Mutating a minibinder against a galactosyltransferase domain

A tyrosine marked the modelled binding site, lying on a target strand that could pair with a strand of the binder, with helices and loops close by. The target was a galactosyltransferase C-terminal domain-containing protein from Verrucomicrobiota, and the binder was a 63-residue miniprotein. All structures and binding effects described here were inferred by computation, and none was observed experimentally.

Target sequence: MGIHGAITRASGDYVVLLDGDCVPHPRFVEDHAVLAEPGCWVQGRRSFINVTHVPDYATGGVGFISWWLRGRSSGLFKGIRWPVPWVRRDRGQRGIIGCNMGIWRSDLVSVNGFDEAFEGWGLEDSDLGNRLYHLGLDRKLVYGRAVIHHLNHRQISRDQLPQNQDRLRNMKEHKTVACALGLRGHVKGDE

Starting binder sequence: MKKKIIIPLNFESEKTKLKIYIIIKDVSEKEFILFLKSQKKDLKNAEVDPEQEEAKKLIKKVL

A model of the two together, with the target as the first chain:
Amino acid sequence: MGIHGAITRASGDYVVLLDGDCVPHPRFVEDHAVLAEPGCWVQGRRSFINVTHVPDYATGGVGFISWWLRGRSSGLFKGIRWPVPWVRRDRGQRGIIGCNMGIWRSDLVSVNGFDEAFEGWGLEDSDLGNRLYHLGLDRKLVYGRAVIHHLNHRQISRDQLPQNQDRLRNMKEHKTVACALGLRGHVKGDE
Amino acid sequence: MKKKIIIPLNFESEKTKLKIYIIIKDVSEKEFILFLKSQKKDLKNAEVDPEQEEAKKLIKKVL
């Protein structure tokens, strides 16, 4: 089942996207629920952890500072759930990461989900975030809530990156809201 | 070498009552177990898509 297949089957009102190689803080889901706001989408952050520590970390976040001091992790401010969160609203056109997003299901439907014309690695999340902006949404950029720790760096082919850059540019020039090849192609139309 | 799958989870936030649909992309069995362990309290009432039998088994085993 692809991501659009999952979205079409969604029964909830709010969609949270998480990459499988990320381990969330125990309060990740509750944080997204609290952050959810009509007219916005949520961009959480990530920090990185050496994969040799994966099993020990999954039971909490308490060891992150110790691991940072030992050089086992990076991005201290992104990797800790602070007592007071920092939330900024912006246009959401740059610095988009797809591994930690919260989006109203109705807004995903309105932009027709991810543009499936993007192939290989790169920029499909940037495309989505810019189309959400064209729809009229602000981005809530969040530090200290909805915390995740990214455990792996995979080698990924970038053969399609120049073509994806062109697709992104075209989307921005046309101020596209709903992409052509997206979510609607996965609704079970009984023909 | 583990097959990457997409696991959707439904649950309702107790605090906000928001119905949330989490989509975990490119997840292995080992990675999904880590997710379940990290979210144990919030997942007590989680519902998996009926077609996700392997995920159901893992949820019962971990929770």
């Amino acid at each position: 089942m692809g991501i659009h297949g999952a979205i079409t089957r969604a029964s909830g009102d709010y969609v949270v996207l998480l990459d499988g190689d990320c381990v969330p803080h125990p309060r990740f889901v509750e944080d997204h629920a609290v952050l959810a706001e009509p007219g916005c989408w949520v961009q959480g952050r990530r920090s990185f952890i050496n994969v040799t520590h994966v099993p020990d970390y999954a039971t909490g976040g308490v060891g992150f500072i110790s691991w940072w001091l030992r050089g086992r992790s990076s991005g201290l401010f992104k990797g800790i759930r602070w007592p007071v969160p920092w939330v900024r609203r912006d246009r959401g056109q740059r610095g988009i990461i797809g591994c930690n997003m919260g989006i109203w299901r109705s807004d995903l439907v309105s932009v027709n989900g991810f543009d499936e014309a993007f192939e290989g690695w790169g920029l499909e999340d940037s495309d989505l975030g810019n189309r959400l902006y064209h729809l009229g949404l602000d981005r809530k950029l969040v530090y200290g809530r909805a915390v995740i720790h990214h455990l792996n760096h995979r080698q990924i082919s970038r053969d399609q990156l120049p073509q994806n850059q062109d697709r992104l540019r075209n989307m921005k020039e046309h101020k596209t809201v709903a992409c052509a090849l997206g979510l609607r192609g996965h609704v079970k139309g009984d023909e | 070498m583990k097959k990457k799958i997409i696991i959707p989870l439904n649950f309702e936030s107790e605090k906000t009552k928001l119905k949330i649909y989490i989509i975990i992309k490119d997840v292995s069995e080992k990675e999904f177990i880590l997710f379940l362990k990290s979210q144990k309290k919030d997942l007590k009432n989680a519902e998996v898509d009926p077609e996700q039998e392997e995920a159901k088994k893992l949820i019962k085993k971990v929770l």

The tyrosine was the target's Y14. Binder residues K19, Y21, I23 and K25, on the second strand, made backbone hydrogen bonds along the target from D13 to G20. The binder's first strand lay against the target's N-terminal region, and its first helix reached the target's P24 and P26. Each variant was compared with the current lead, the best design up to that point, which was initially the starting binder.

The K25T mutation replaced a binder lysine that packed against the target's I3, formed a salt bridge with D19 and hydrogen bonded to the backbone of G98. The variant was predicted to bind about as well as the current lead, and was not kept. Threonine lost those side-chain contacts, but hydrogen bonded to D19 and preserved the backbone pairing with target L18 and G20. The positive charge therefore seemed dispensable when a polar partner for D19 remained.

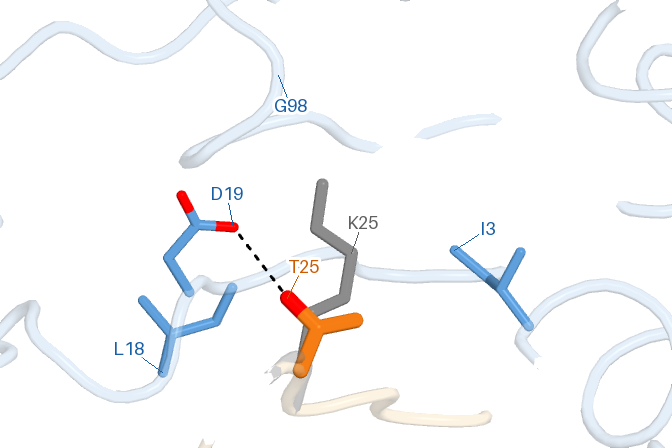
K25T near target I3, L18, D19 and G98, with the old side chain gray, the new one orange and target residues blue. Dashes in these pictures mark polar contacts in a single prediction; the description keeps to bonds found in a majority of the models.

N10D altered an asparagine on the binder's first strand that hydrogen bonded to the target's S11. The binder bearing N10D was predicted to engage the target more tightly, and became the current lead. The aspartate had no steady target contact in this model. Nearby, binder I6 and P8 lost contact with the target's first residues, while binder K4, F11 and K19 gained packing on G2, A33 and G12, respectively. A resettling of the strand may have contributed, although the contacts offered no direct explanation.

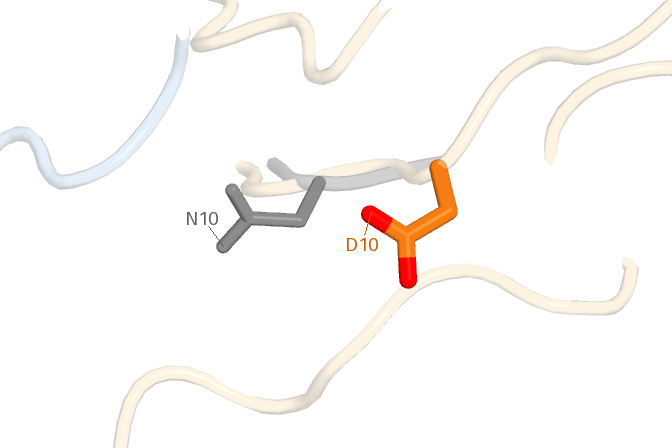
N10D, with the old binder laid onto the new pose and no target residue close enough to draw.

D26T changed a loop aspartate just beyond the binder's second strand, which only grazed the target's G20 and D21. For predicted binding, the mutation was strongly detrimental and was discarded. Threonine still brushed G20, and packing shifted along the binder's first strand. Such small changes did not account for the size of the loss. Aspartate often stabilizes turns, so its role may have been to shape the loop.

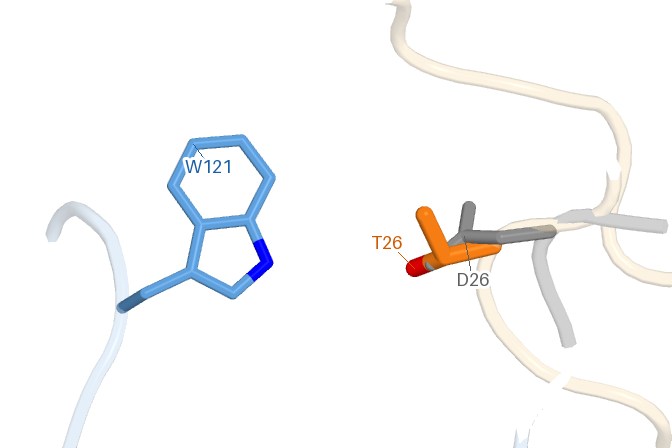
D26T with target W121.

K30E reversed a charge on the binder's first helix, where the lysine had no steady contact with the target. In the presence of K30E, predicted binding appeared unaffected, and the current lead stood. Glutamate made no steady contact either, suggesting that the target was indifferent to charge here.

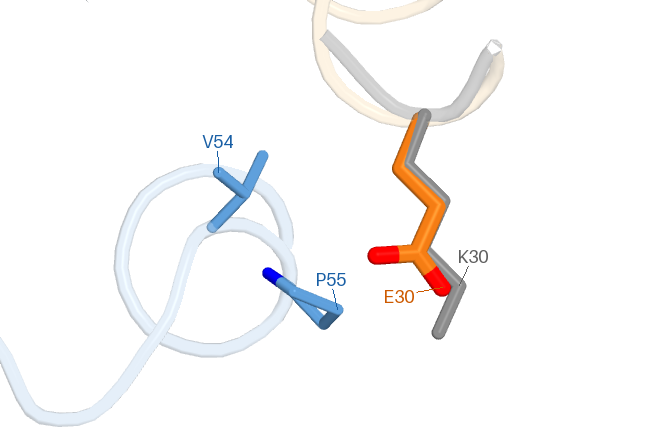
K30E with target V54 and P55.

I24S and E51S were introduced together. On the binder's second strand, I24 lightly touched target L18, D19 and G20, while E51, in a loop, formed a salt bridge with the target's R9. This variant was predicted to bind far worse and was dropped. S24 only grazed L18, and S51 retained a hydrogen bond to R9 without the charge pairing. Removing a hydrophobic, strand-favoring side chain could have loosened the binder's fold, and the lost salt bridge could also have mattered, but the two effects could not be separated.

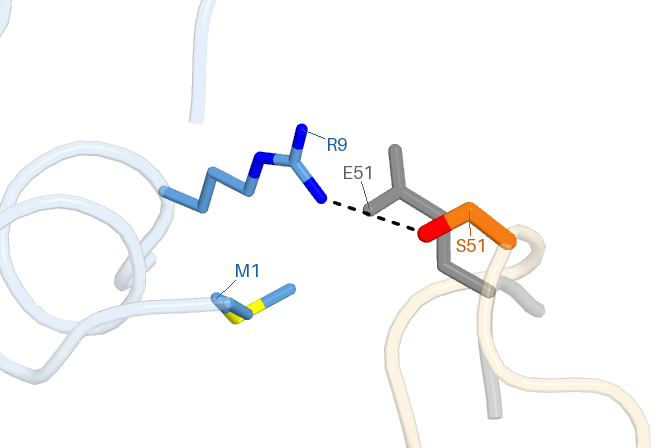
E51S with target M1 and R9.

Another pair combined L9W, on the binder's first strand, with L34V, on its first helix. L9 had scarcely reached the target's V29, and L34 had packed on V23. The binder bearing both was predicted to engage the target less tightly than the current lead, which was retained. W9 packed on V29 and V34 on the target's V23 and V54, but binder T16 lost its packing and binder D42 its hydrogen bond to the backbone of target E30. The new side chains may have disturbed the wider fit, though neither could be blamed individually.

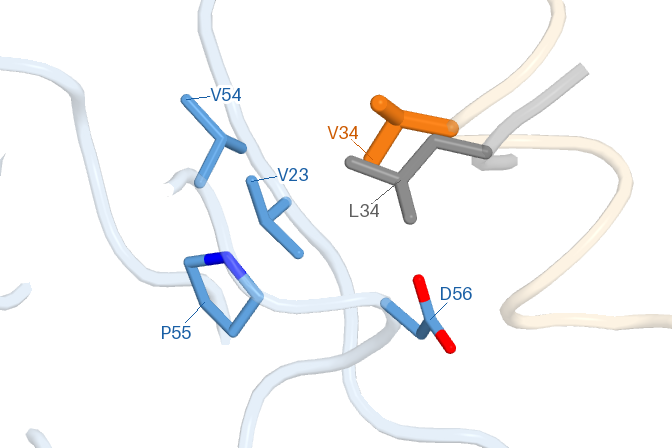
L34V with target V23, V54, P55 and D56.

I24L revisited the binder isoleucine that skirted target L18, D19 and G20. As far as predicted binding went, it was neutral and was not adopted. Leucine packed more closely on the target's L18 without benefit. This tolerance was consistent with a position needing hydrophobic bulk more than an exact shape, although serine had never been tested alone.

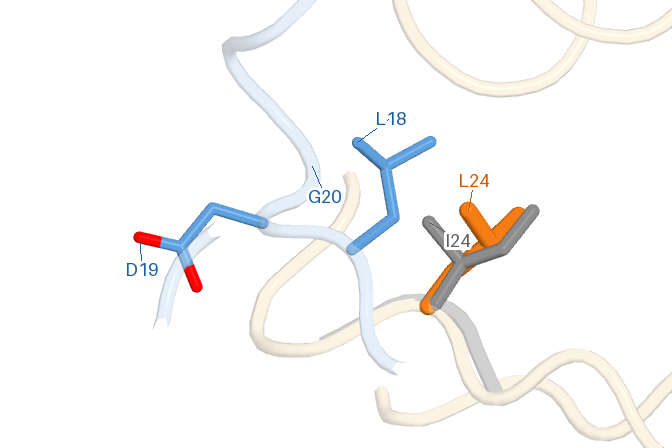
I24L with target L18, D19 and G20.

L18Y enlarged a leucine on the binder's second strand that rested against the target's Y14, A33 and W104. With tyrosine present, modelled binding appeared diminished, so leucine stayed. The ring kept Y14 and A33, reached D13 and A36, and hydrogen bonded to the backbone of A33, but lost W104. Binder T16 also came off target A33 and V34, and binder I20 off V16. The larger, more polar residue probably crowded a hydrophobic patch better suited to leucine.

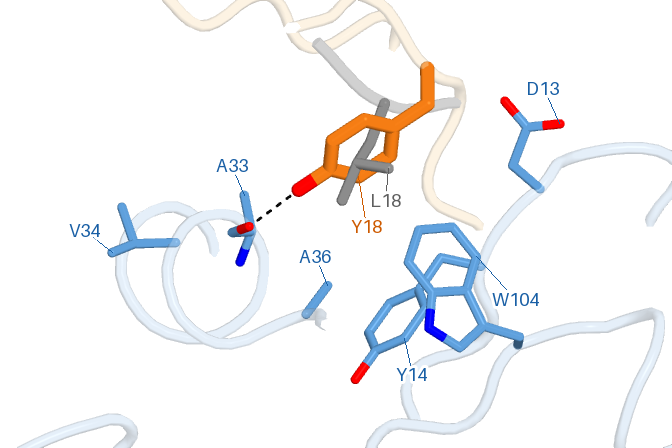
L18Y with target D13, Y14, A33, V34, A36 and W104.

E31A shortened a glutamate on the binder's first helix that packed against the target's G20 and D21. The variant was predicted to bind worse and was set aside. Alanine hardly reached G20, and binder D42 lost its hydrogen bond to the backbone of target E30. A methyl group was probably too small to cover this target loop.

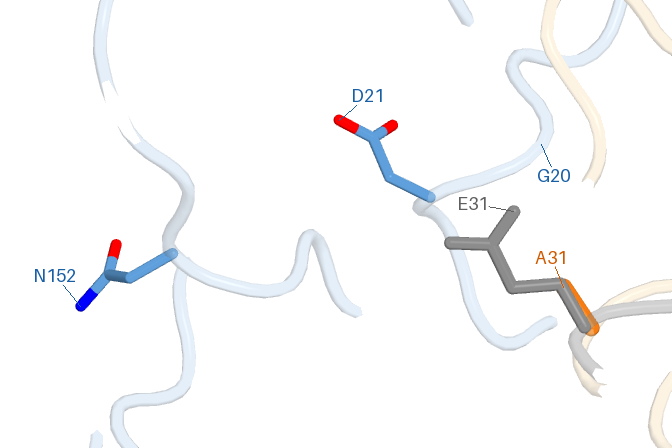
E31A with target G20, D21 and N152.

P8F and Y21L changed both binder strands at once. P8 had no steady target contact, whereas Y21 packed on the target's R9 and A10 and hydrogen bonded to the backbone of R9. The binder bearing this pair was predicted to engage the target more tightly and became the current lead. F8 packed on A10, and L21 settled against I7, A10 and V15 while keeping its backbone bonds to Y14 and V16. Binder I23 also reached I7, although E51 lost its salt bridge with R9. Better hydrophobic coverage was a plausible cause, as was removing a proline from a strand, but neither mutation could be credited alone.

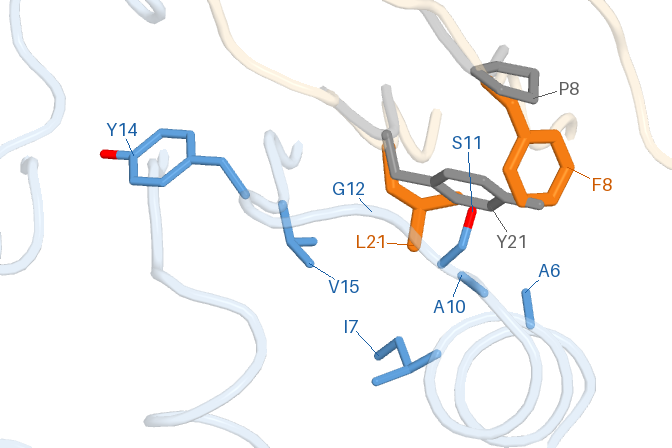
Y21L and P8F with target A6, I7, A10, S11, G12, Y14 and V15.

L21F then put an aromatic ring in place of the binder leucine lying on target I7, A10 and V15. In terms of predicted binding the mutation was neutral, and it was not carried forward. Phenylalanine kept those contacts and added G12, Y14 and R105. Any gain from the wider footprint may have been offset by the cost of accommodating the ring.

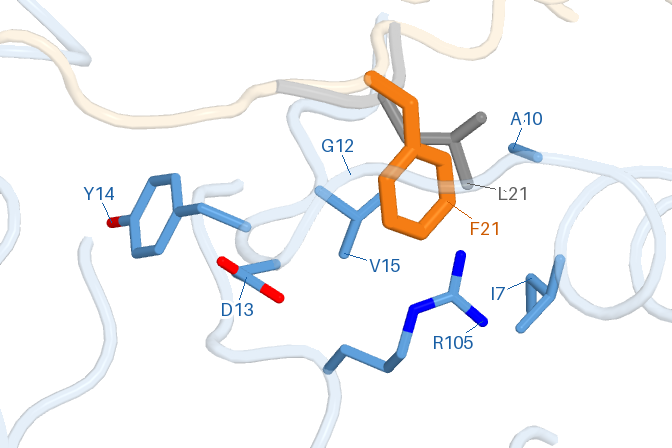
L21F with target I7, A10, G12, D13, Y14, V15 and R105.

I5K placed a charge in the loop preceding the binder's first strand, where isoleucine had no steady target contact. In its presence, predicted binding appeared enhanced, and this variant became the current lead. Lysine likewise made no steady contact, but binder I6 moved from target A6 to G2 and I3, and binder F8 reached M1. The effect was presumably indirect. I6 had shifted similarly in variants that did not improve, so that movement alone could not explain it.

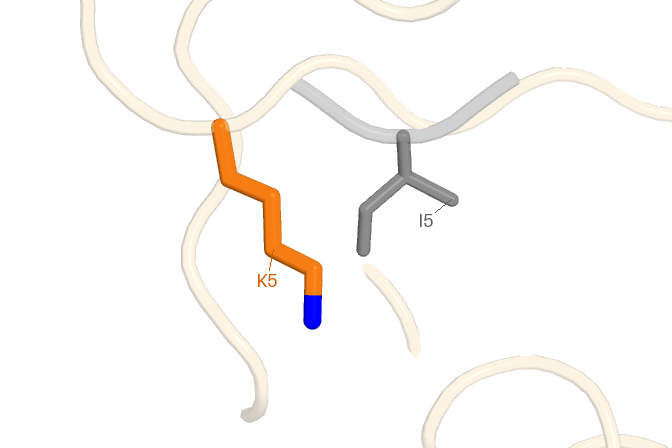
I5K, with the old binder laid onto the new pose and no target residue near enough to draw.

D26M replaced the binder's loop aspartate, which now brushed the target's R154 as well as G20 and D21. The variant was predicted to bind worse and was rejected. Methionine only grazed G20, and binder F8 and E51 both lost packing on target R9. Together with D26T, this suggested that aspartate supported the loop's shape or offered a useful negative charge near R154, though its sparse contacts established neither.

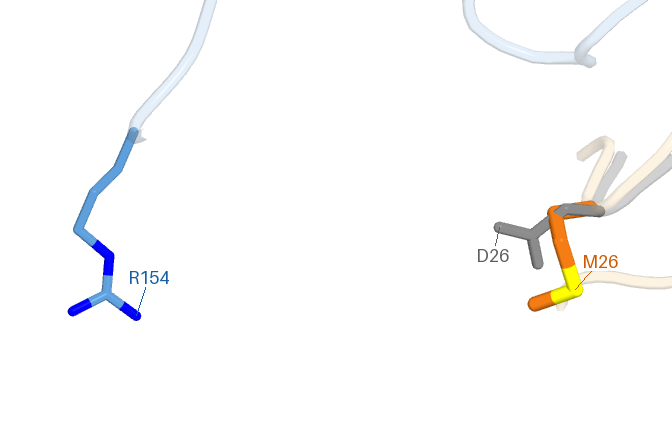
D26M with target R154.

E31Y exchanged the helical glutamate, then packed on the target's G20, for an aromatic residue. The binder bearing E31Y was predicted to engage the target as tightly as the current lead, which remained in place. Tyrosine covered both G20 and D21. Since alanine had fared worse and tyrosine had not, reach seemed more important here than negative charge.

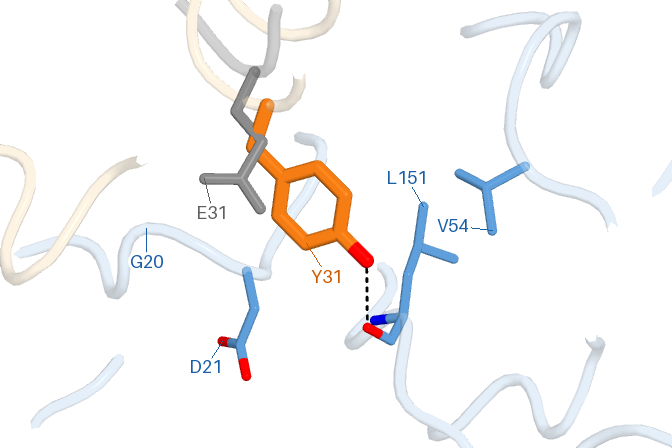
E31Y with target G20, D21, V54 and L151.

L21F was tried again, now alongside K5, with the leucine still packed on target I7, A10 and V15. This time it was detrimental to predicted binding and was not kept. The ring again added G12, Y14 and R105, but binder K15 lost its salt bridge with the target's E30, while binder S13 gained a hydrogen bond to that residue. The cost of the ring may have depended on the surrounding pose, and in neither background did its extra contacts help.

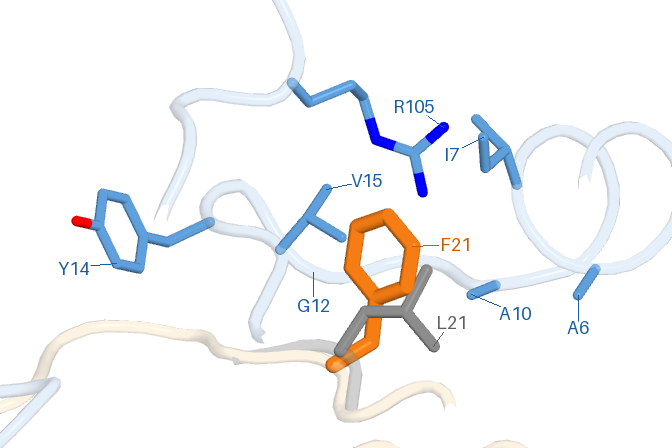
L21F with target A6, I7, A10, G12, Y14, V15 and R105.

I20V trimmed a residue on the binder's second strand that packed on the target's V16 and A33. In the presence of valine, modelled binding appeared unaffected, and the current lead was unchanged. V20 kept V16 but lost A33, on which binder L18 gained packing. That compensation, and valine's similar preference for strands, may have explained the tolerance.

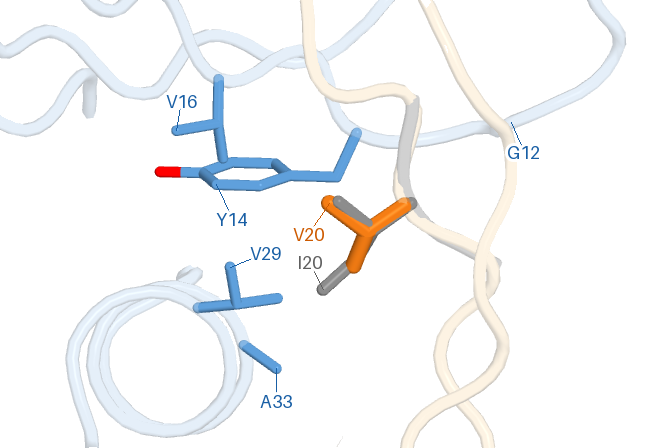
I20V with target G12, Y14, V16, V29 and A33.

The best design overall carried I5K, P8F, N10D and Y21L. It was predicted to bind far better than the starting binder, with a confidently modelled interface in which D10 now hydrogen bonded to the target's S11 and G12.

Final binder sequence: MKKKKIIFLDFESEKTKLKILIIIKDVSEKEFILFLKSQKKDLKNAEVDPEQEEAKKLIKKVL

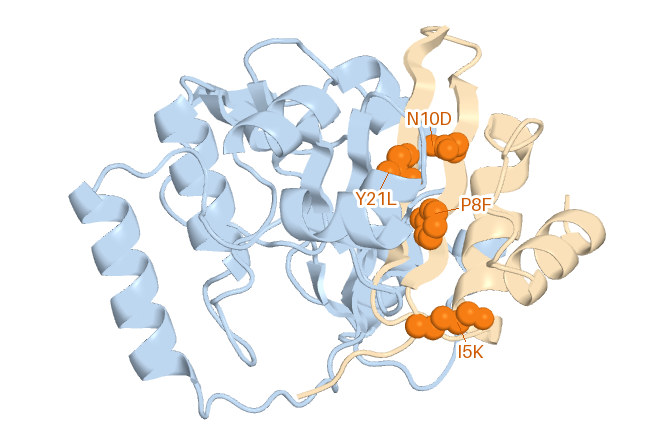
The final complex, with the target pale blue, the binder pale orange and side chains differing from the start as orange spheres.

Taken together, the predictions favored a binder strand paired through positions 19, 21, 23 and 25 with the target's D13 to G20, and lined with medium-sized aliphatic side chains. These were leucine at 18 against target Y14 and W104, isoleucine or valine at 20 against V16, leucine at 21 against I7, A10 and V15, and isoleucine or leucine at 24. Phenylalanine at 8, introduced with L21, covered the target's M1, A6, R9 and A10. Binder I23, F35 and Q39 also contributed contacts, but were never varied.

Around this core, the predictions favored lysine at binder position 5, aspartate at 10 and 26, a polar partner for target D19 at 25, and a side chain at 31 long enough to reach target G20. They argued against tyrosine at 18, phenylalanine at 21, threonine or methionine at 26, alanine at 31, and the pairs I24S with E51S and L9W with L34V. Added contacts were by themselves a poor guide to predicted binding, and residues that scarcely touched the target could not be assumed free to change.